# A nanobody against a helical face of an anti-sigma factor antagonist

The surface our binder covers is mostly helix, bordered by loops and a little strand. It belongs to an anti-sigma factor antagonist from Kibdelosporangium phytohabitans, and the binder is a 126-residue nanobody. All structures and binding effects here, however plausible, are computed and not measured.

Target sequence: MKQLLRIAAGQVRAAWVLSVAGEIDLSTVDQLDKAVVAAVNEAAGGLVVLDLTEVTFLSSNGMASLLQGNELAATAGIDVRVVVAASGAVRRALEITGLMEFLAIYPTLSDALTL

Starting nanobody: QVQLQESGGGLVMTGGSLRLSCAVSGRTSSLITFAWFRQAPGKEREFVSGMVLPRDLTYSADSVKDRFTISRDKTKNTVYLQMNSLKPEDTAVYYCAARRASRGRSTSARDRNYYWGQGTQVTVSS

Co-folded model of the target and the binder:
């Protein structure tokens, strides 16, 4: 069975990092939601990083999921940083929809881990 | 304008249960977060449990996460807090809160502008 979305989680320095690869759409968004809820529960250092650099497709359902995860973390007192490459389809989708104003976006994981 | 009215508080024995209700009215269509907070005498108001719409993702504070559950009834515009296995430490005024989407980077729940209810007293006796 082929997985359209793969998510790996782990502590990197002070952050709990979710590394997301593949397609985020209606069929996979529940998997992302569950991973984000788990990450908020695990973030002992108060920081979650969503690394989307290997995401190949981001639907409107996926964008809504990112906003919900960001709001959930904020409610829990957890900061969220999102890594999106400086160019590409995912970045363009976030720019066109105006979501760049609502998310803390960084071009690299290294940048997202820096104070 | 958003109005929040809590109910269901009262006196309960240790180990007992209560369900708090929060009736939500007014201009509710852009609300994205419901939460319960509590404040014991002489202490700061603290987060208890929260829910983010529309997919109802929830998070509860560690001190209550196995005992308290936030939920809602979409048809009645009502948010609930089910409180089980109550302890004397849970004694507080409980507040329902709601908020709209905010711009910018994530911030703590304390730094966000909430609409607040008037509160309902919960007292847990030994």
């Amino acid at each position: 069975m082929k997985q359209l979305l793969r998510i790996a989680a782990g502590q990197v320095r002070a952050a709990w990092v979710l590394s997301v690869a593949g397609e985020i759409d209606l069929s996979t968004v529940d998997q992302l939601d569950k991973a984000v809820v788990a990450a908020v529960n695990e973030a002992a250092g108060g920081l979650v990083v969503l690394d989307l650099t290997e995401v190949t497709f981001l639907s409107s359902n996926g964008m809504a999921s990112l906003l919900q995860g960001n709001e959930l973390a904020a409610t829990a007192g957890i900061d969220v940083r999102v890594v999106v490459a400086a160019s590409g389809a995912v970045r363009r989708a976030l720019e066109i929809t105006g979501l760049m104003e609502f998310l803390a976006i960084y071009p690299t994981l290294s940048d997202a881990l820096t104070l | 304008q958003v109005q929040l009215q809590e109910s269901g508080g009262g006196l309960v024995m240790t180990g007992g249960s209560l369900r708090l209700s929060c009736a939500v009215s007014g201009r509710t269509s852009s609300l994205i977060t419901f939460a319960w907070f509590r404040q014991a005498p002489g202490k700061e108001r603290e987060f208890v449990s929260g829910m983010v719409l529309p997919r109802d993702l929830t998070y509860s504070a560690d001190s209550v996460k196995d005992r308290f559950t936030i939920s809602r009834d979409k048809t009645k515009n009502t948010v609930y807090l089910q409180m089980n296995s109550l302890k004397p430490e849970d004694t507080a005024v409980y507040y329902c809160a709601a908020r709209r989407a905010s711009r910018g980077r994530s911030t703590s729940a304390r730094d966000r502008n909430y609409y607040w209810g008037q509160g309902t007293q919960v007292t847990v006796s030994s």

Numbering runs sequentially along each chain and follows no antibody scheme. Each step alters the nanobody and is compared with the working design, the best one so far.

## Step 1: S102Q

We begin in CDR3, lengthening Ser102 to glutamine. The starting nanobody cannot be placed reliably on the target, so the serine has no contacts to describe.

The predicted effect of S102Q is to leave binding about as it is. The placement stays uncertain, and we keep the starting sequence.

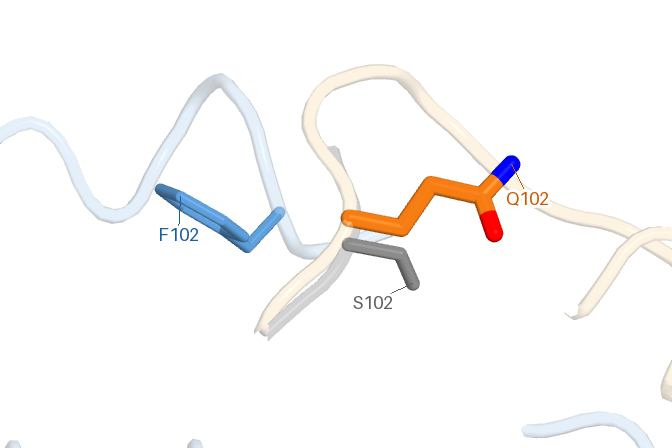
S102Q near the target's Phe102, with the old side chain in gray, the new one in orange and target residues in blue. Only one of the repeated predictions is pictured each time, with dashes for its possible hydrogen bonds; the description keeps to bonds found in a majority of the models.

## Step 2: V52T

In CDR2, Val52, also without assignable contacts, becomes threonine, which keeps the branched shape but trades a methyl for a hydroxyl.

In the V52T variant, predicted recognition of the target improves, and this becomes the working design. There is now a credible complex, in which Thr52 lies against the target's Glu71 and Leu72 while its backbone hydrogen-bonds to Gln68. A compact, partly polar side chain probably suits this mixed stretch of helix.

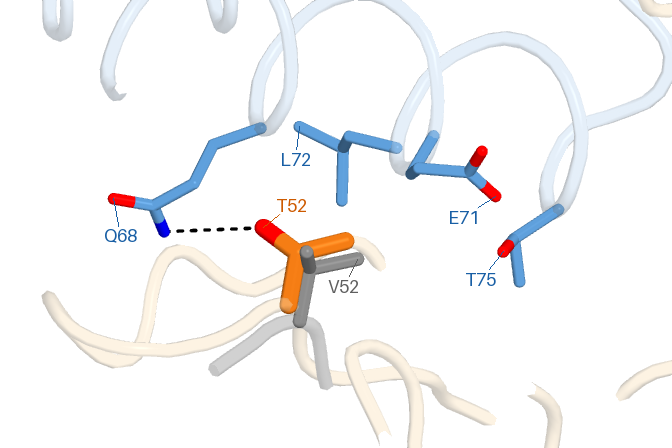
V52T with the target's Gln68, Glu71, Leu72 and Thr75.

## Step 3: T52L

That same threonine, resting on the target's Gln68, Glu71 and Leu72, is replaced by leucine.

The variant's predicted affinity sinks far below that of the working design, and the complex loses its defined arrangement. With valine and leucine both trailing threonine, I infer that the position wants a hydroxyl and little bulk. Thr52 stays.

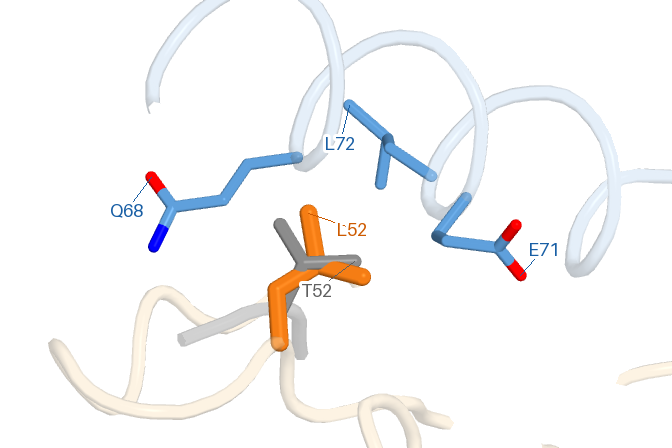
T52L beside the target's Gln68, Glu71 and Leu72.

## Step 4: A101S

Ala101 in CDR3 sits against the target's Phe102. Serine adds a hydroxyl to it.

The A101S complex is predicted to hold together less tightly, and no dependable binding geometry emerges. A polar group is probably a poor partner for the aromatic ring, so we retain alanine.

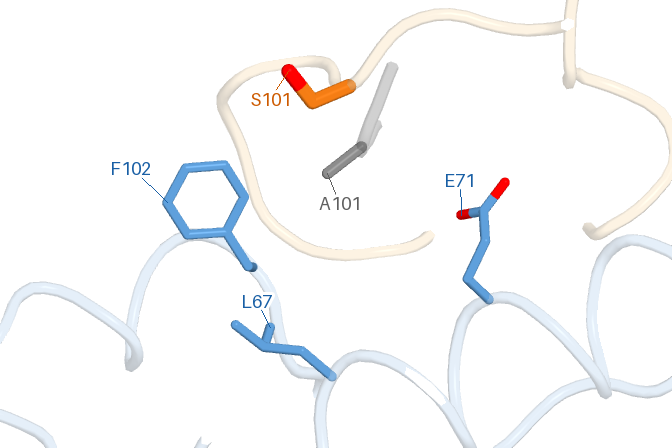
A101S with the target's Leu67, Glu71 and Phe102.

## Step 5: P54G

Pro54 in CDR2 only grazes the target's Gln68. Glycine removes its ring and frees the backbone.

In the prediction, P54G seems to matter little. The backbone of Gly54 hydrogen-bonds to Gln68, while those of the binder's Thr52 and Leu53 stop doing so, and Thr52 leaves Glu71. Elsewhere, the binder's Thr33 picks up Glu71 and Thr75, and its Phe47 meets Ala76. Gains and losses apparently cancel, and the proline remains.

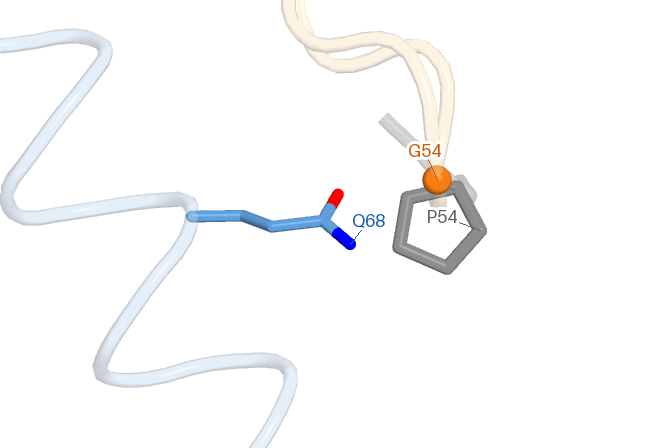
P54G next to the target's Gln68.

## Step 6: G104T

Gly104 in CDR3 shares a main-chain hydrogen bond with the target's Glu101. Threonine gives it a branched side chain.

Computed binding is essentially unchanged by G104T. The hydrogen bond gives way to glancing contacts with the target's Asn70, Glu101 and Phe102, which suggests that the bond is dispensable. We continue with glycine.

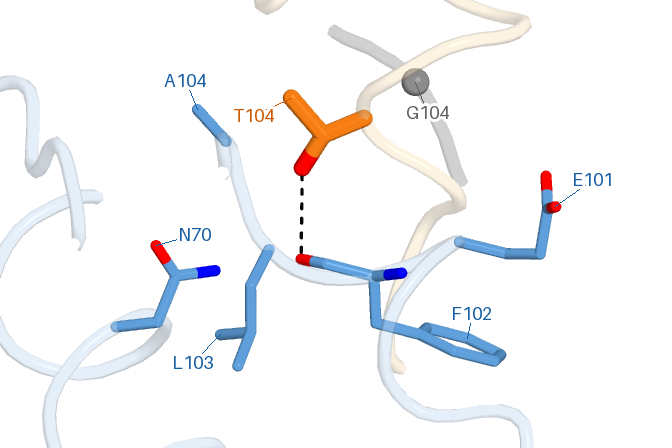
G104T among the target's Asn70, Glu101, Phe102, Leu103 and Ala104.

## Step 7: I32F

Ile32 in CDR1 leans on the target's Leu67 and Glu71, and here becomes phenylalanine.

Predicted recognition of the target about equals that of the working design. The ring keeps both contacts and reaches Gln68, whose backbone also gains a hydrogen bond from the binder's Thr52. The site seems to have room for a larger hydrophobe without rewarding it, so Ile32 stays.

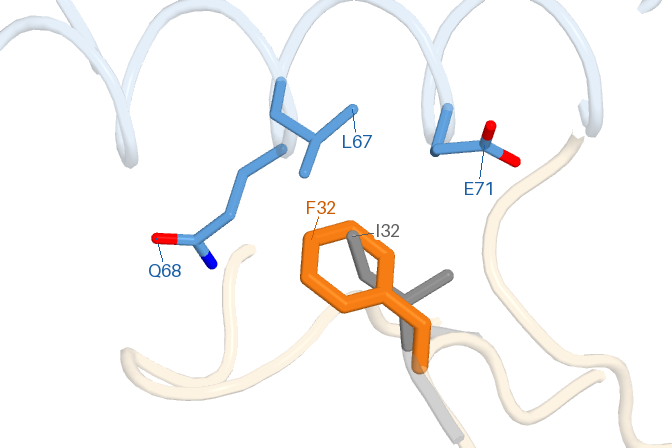
I32F against the target's Leu67, Gln68 and Glu71.

## Step 8: Y59L

Tyr59 in CDR2 spans the target's Val40, Asn41 and Ala76. Leucine is smaller and wholly nonpolar.

The Y59L variant's predicted affinity rises far above that of the working design, and we carry it forward. Leu59 nestles against Val40 and Leu72 of the target. The binder's framework Phe47 now reaches Ala76, and its Thr52 hydrogen-bonds to the Gln68 backbone. Leucine probably fits this aliphatic patch between helices better than a long phenol, letting its neighbors settle in.

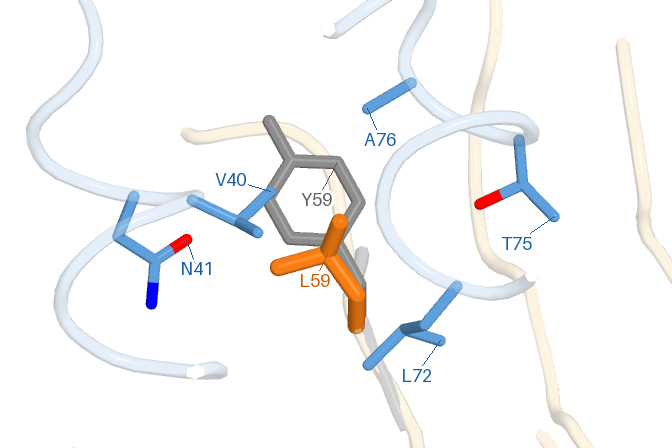
Y59L with the target's Val40, Asn41, Leu72, Thr75 and Ala76.

## Step 9: R55E and R112H

Arg55 in CDR2 forms salt bridges with the target's Asp30 and Asp33 and touches Val29, while Arg112 in CDR3 rests on Ala74. They become glutamate and histidine, respectively.

The complex is predicted to be much weaker and can no longer be modelled with confidence. Facing the aspartates with a carboxylate is the obvious suspect, but the histidine may share the blame. Both arginines stay.

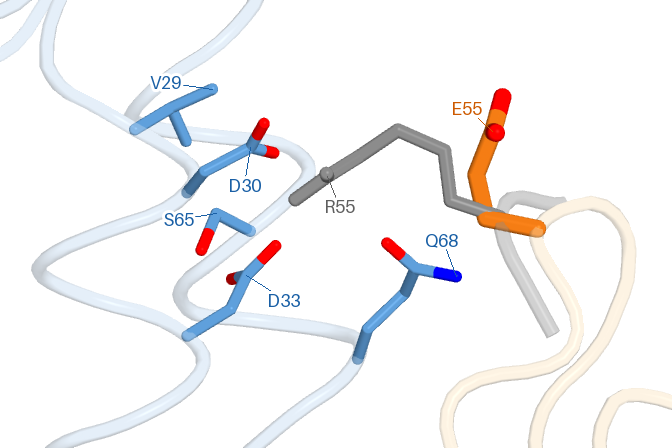
R55E with the target's Val29, Asp30, Asp33, Ser65 and Gln68.

## Step 10: A101P

We return to the binder's Ala101, against the target's Phe102, this time with proline.

A101P seems to help predicted binding and joins the working design. Pro101 keeps the contact with Phe102. Its ring offers more nonpolar surface and may stiffen CDR3, and a preference for nonpolar surface would also explain the serine result.

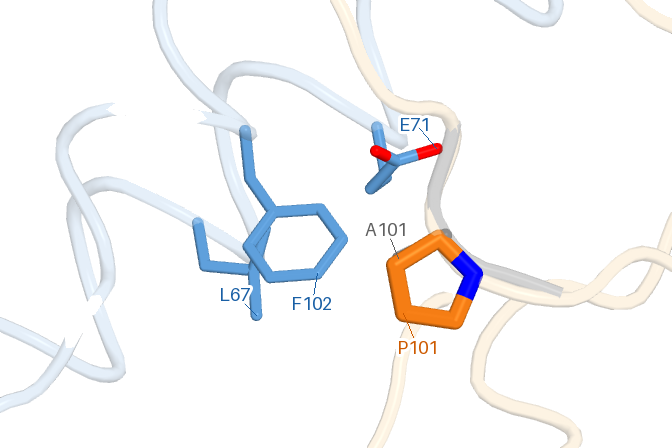
A101P with the target's Leu67, Glu71 and Phe102.

## Step 11: I32L and R55Y

The binder's Ile32, on the target's Leu67 and Glu71, becomes leucine. Its Arg55, paired with Asp30 and Asp33, becomes tyrosine.

The predicted effect is to weaken binding greatly. Leu32 keeps the isoleucine's contacts, but Tyr55 leaves the aspartates for the target's Asn61, Ala64 and Gln68, and the binder's Thr52 and Leu53 lose hydrogen bonds to Gln68. As in step 9, I suspect the missing salt bridges, although neither step isolates position 55. We take neither change.

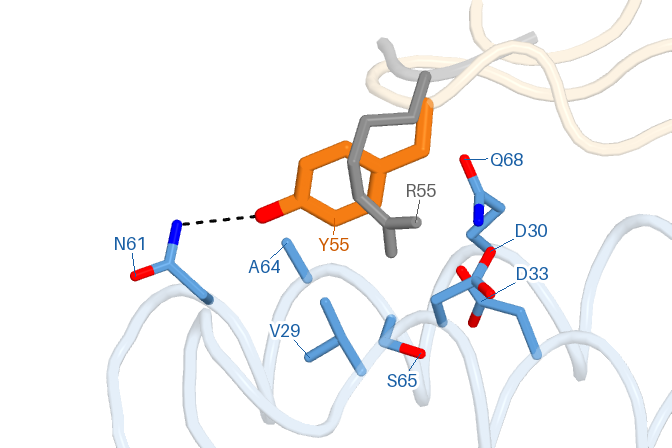
R55Y with the target's Val29, Asp30, Asp33, Asn61, Ala64, Ser65 and Gln68.

## Step 12: A35H and S108R

Ala35 in CDR1 brushes the target's Thr75, and Ser108 in CDR3 skims Asp79. They grow to histidine and arginine, respectively.

Predicted recognition is far poorer than in the working design, with no trustworthy placement of the nanobody. Either larger side chain could crowd the interface, and whatever attraction arginine has for Asp79 does not rescue the pair. Both are dropped.

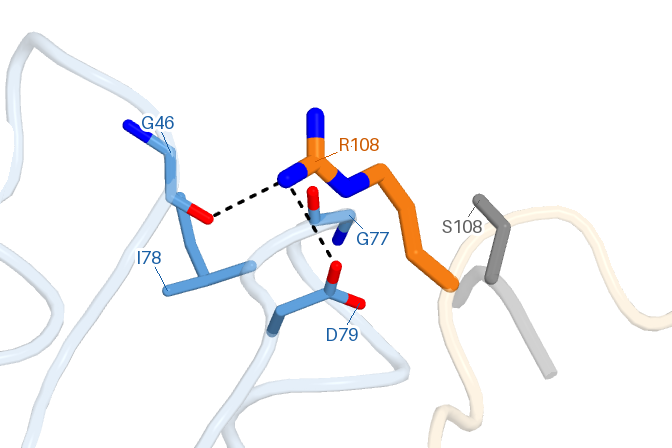
S108R near the target's Gly46, Gly77, Ile78 and Asp79.

## Step 13: Y114R

Tyr114 in CDR3, in light contact with the target's Ala74 and Thr75, becomes arginine.

Expected affinity falls steeply, so tyrosine stays. Arg114 makes the same faint contacts, which leaves the result unexplained locally. Farther off, the binder's Ile32 loses Leu67, and its Thr52 and Leu57 lose contacts with Gln68. Its Thr33 gains Glu71, and its Arg105 gains Phe102 and Leu103. Perhaps the aromatic ring supports the shape of CDR3 and thereby the seating of the nanobody.

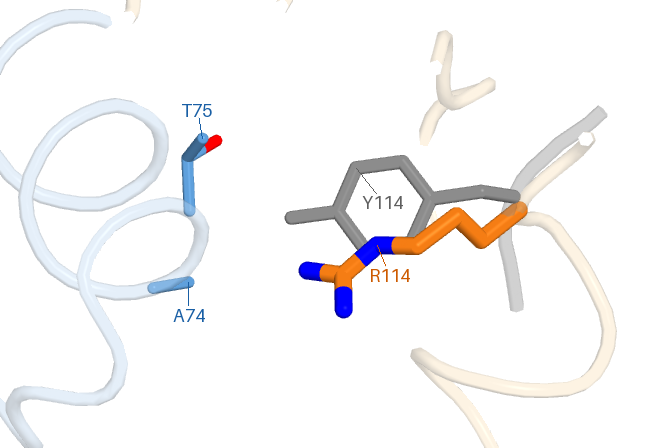
Y114R beside the target's Ala74 and Thr75.

## Step 14: L53F

Leu53 in CDR2 hydrogen-bonds to the target's Gln68 through its backbone. Phenylalanine enlarges the side chain.

The L53F complex is modelled as less tight, and we discard the change. The backbone bond survives and the binder's Arg55 adds one to Gln68. However, its Thr52 and Leu57 lose contacts with that residue, and its Ser102 loses a backbone bond to Glu71. The ring may displace neighboring residues while finding no partner of its own.

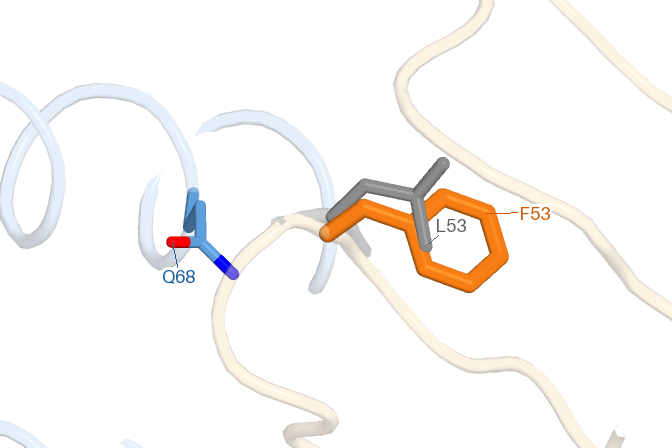
L53F next to the target's Gln68.

## Step 15: L59Y and A109V

The binder's Leu59, on the target's Val40 and Leu72, reverts to tyrosine. Ala109 in CDR3, which lies on Gly77 and hydrogen-bonds through its backbone to Asp79, becomes valine.

This pair seems to hurt predicted binding badly and is set aside. Tyr59 adds Asn41 and Ala76 to its contacts, but the binder's Phe47 loses Ala76, and its Thr52 and Arg99 lose hydrogen bonds to the target's helix backbone. Val109 gives up Gly77 and Asp79 and merely grazes Ala74. Step 8 already argues against tyrosine, and the valine may add to the cost.

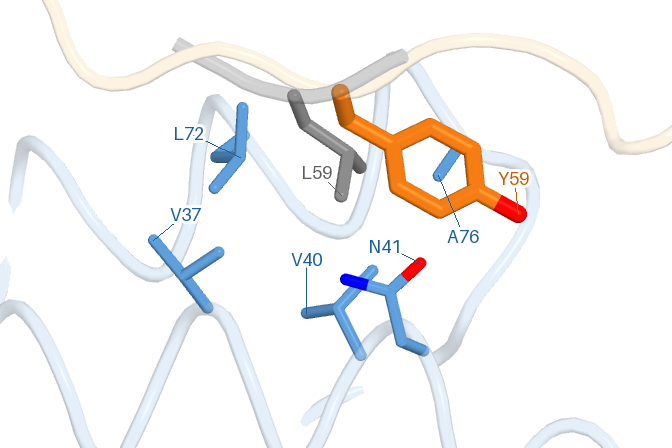
L59Y with the target's Val37, Val40, Asn41, Leu72 and Ala76.

## Step 16: L53N and R99H

The binder's Leu53, with its backbone bond to the target's Gln68, becomes asparagine. Arg99 in CDR3, which forms a salt bridge with Glu71 and hydrogen-bonds to its backbone, becomes histidine.

Together the changes are predicted to strengthen binding, and we keep both. His99 lies against Glu71 and hydrogen-bonds to it, while Asn53 hardly meets Gln68. The binder's Ile32 gains Gln68, its Thr33 gains Glu71, and its Phe37 gains Thr75. Its Thr52 gives up Glu71 and the backbone-mediated bonds with Gln68. A shorter side chain at 99 may let the surfaces close up, but neither change can be credited alone.

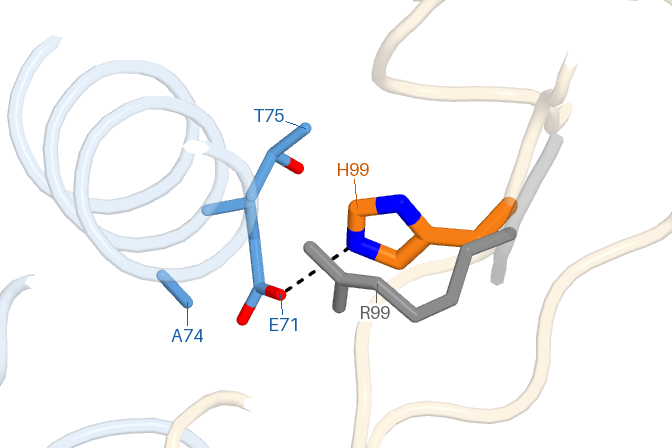
R99H with the target's Glu71, Ala74 and Thr75.

## The resulting design

The best design overall carries V52T, L53N, Y59L, R99H and A101P. It is predicted to bind far better than the start, with a confidently modelled interface.

Final nanobody: QVQLQESGGGLVMTGGSLRLSCAVSGRTSSLITFAWFRQAPGKEREFVSGMTNPRDLTLSADSVKDRFTISRDKTKNTVYLQMNSLKPEDTAVYYCAAHRPSRGRSTSARDRNYYWGQGTQVTVSS

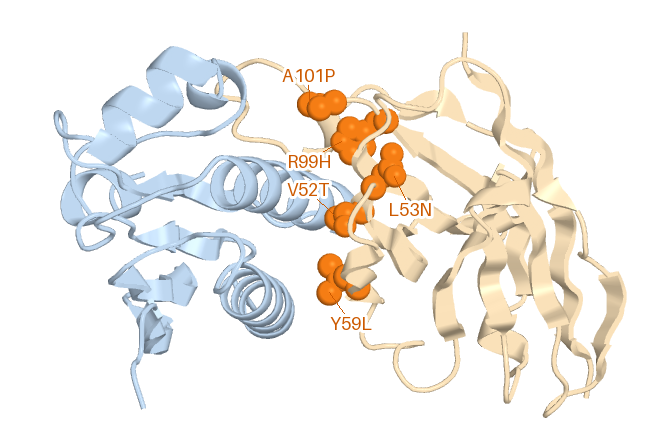
The whole final complex, with the target in pale blue, the binder in pale orange and side chains that differ from the start as orange spheres.

## What this target wants

The predictions favor a binder centered on the target's helix from Leu67 to Ala76. The clearest preferences are a small hydroxyl-bearing threonine at binder position 52, beside Gln68 and Leu72; an aliphatic leucine at 59, on Val40 and Leu72; and a nonpolar proline at 101, on Leu67 and Phe102. The binder's Ile32 and Leu57 extend the hydrophobic contact, and its framework Phe37 and Phe47 cover Thr75 and Ala76.

Around this core, the final model pairs the target's acids with the binder's arginines: Asp30 and Asp33 with Arg55, Glu101 with Arg103, and Glu71 with Arg112. The binder's His99 also engages Glu71, and is favored in combination with Asn53. A small residue at 109 appears to suit the target's Gly77 turn, and tyrosine is preferred to arginine at 114.

The predictions argue against valine or leucine at binder position 52, phenylalanine at 53, tyrosine at 59 and serine at 101. From paired changes only, they also caution against removing the positive charge at 55 or 112 and against enlarging 35, 108 or 109.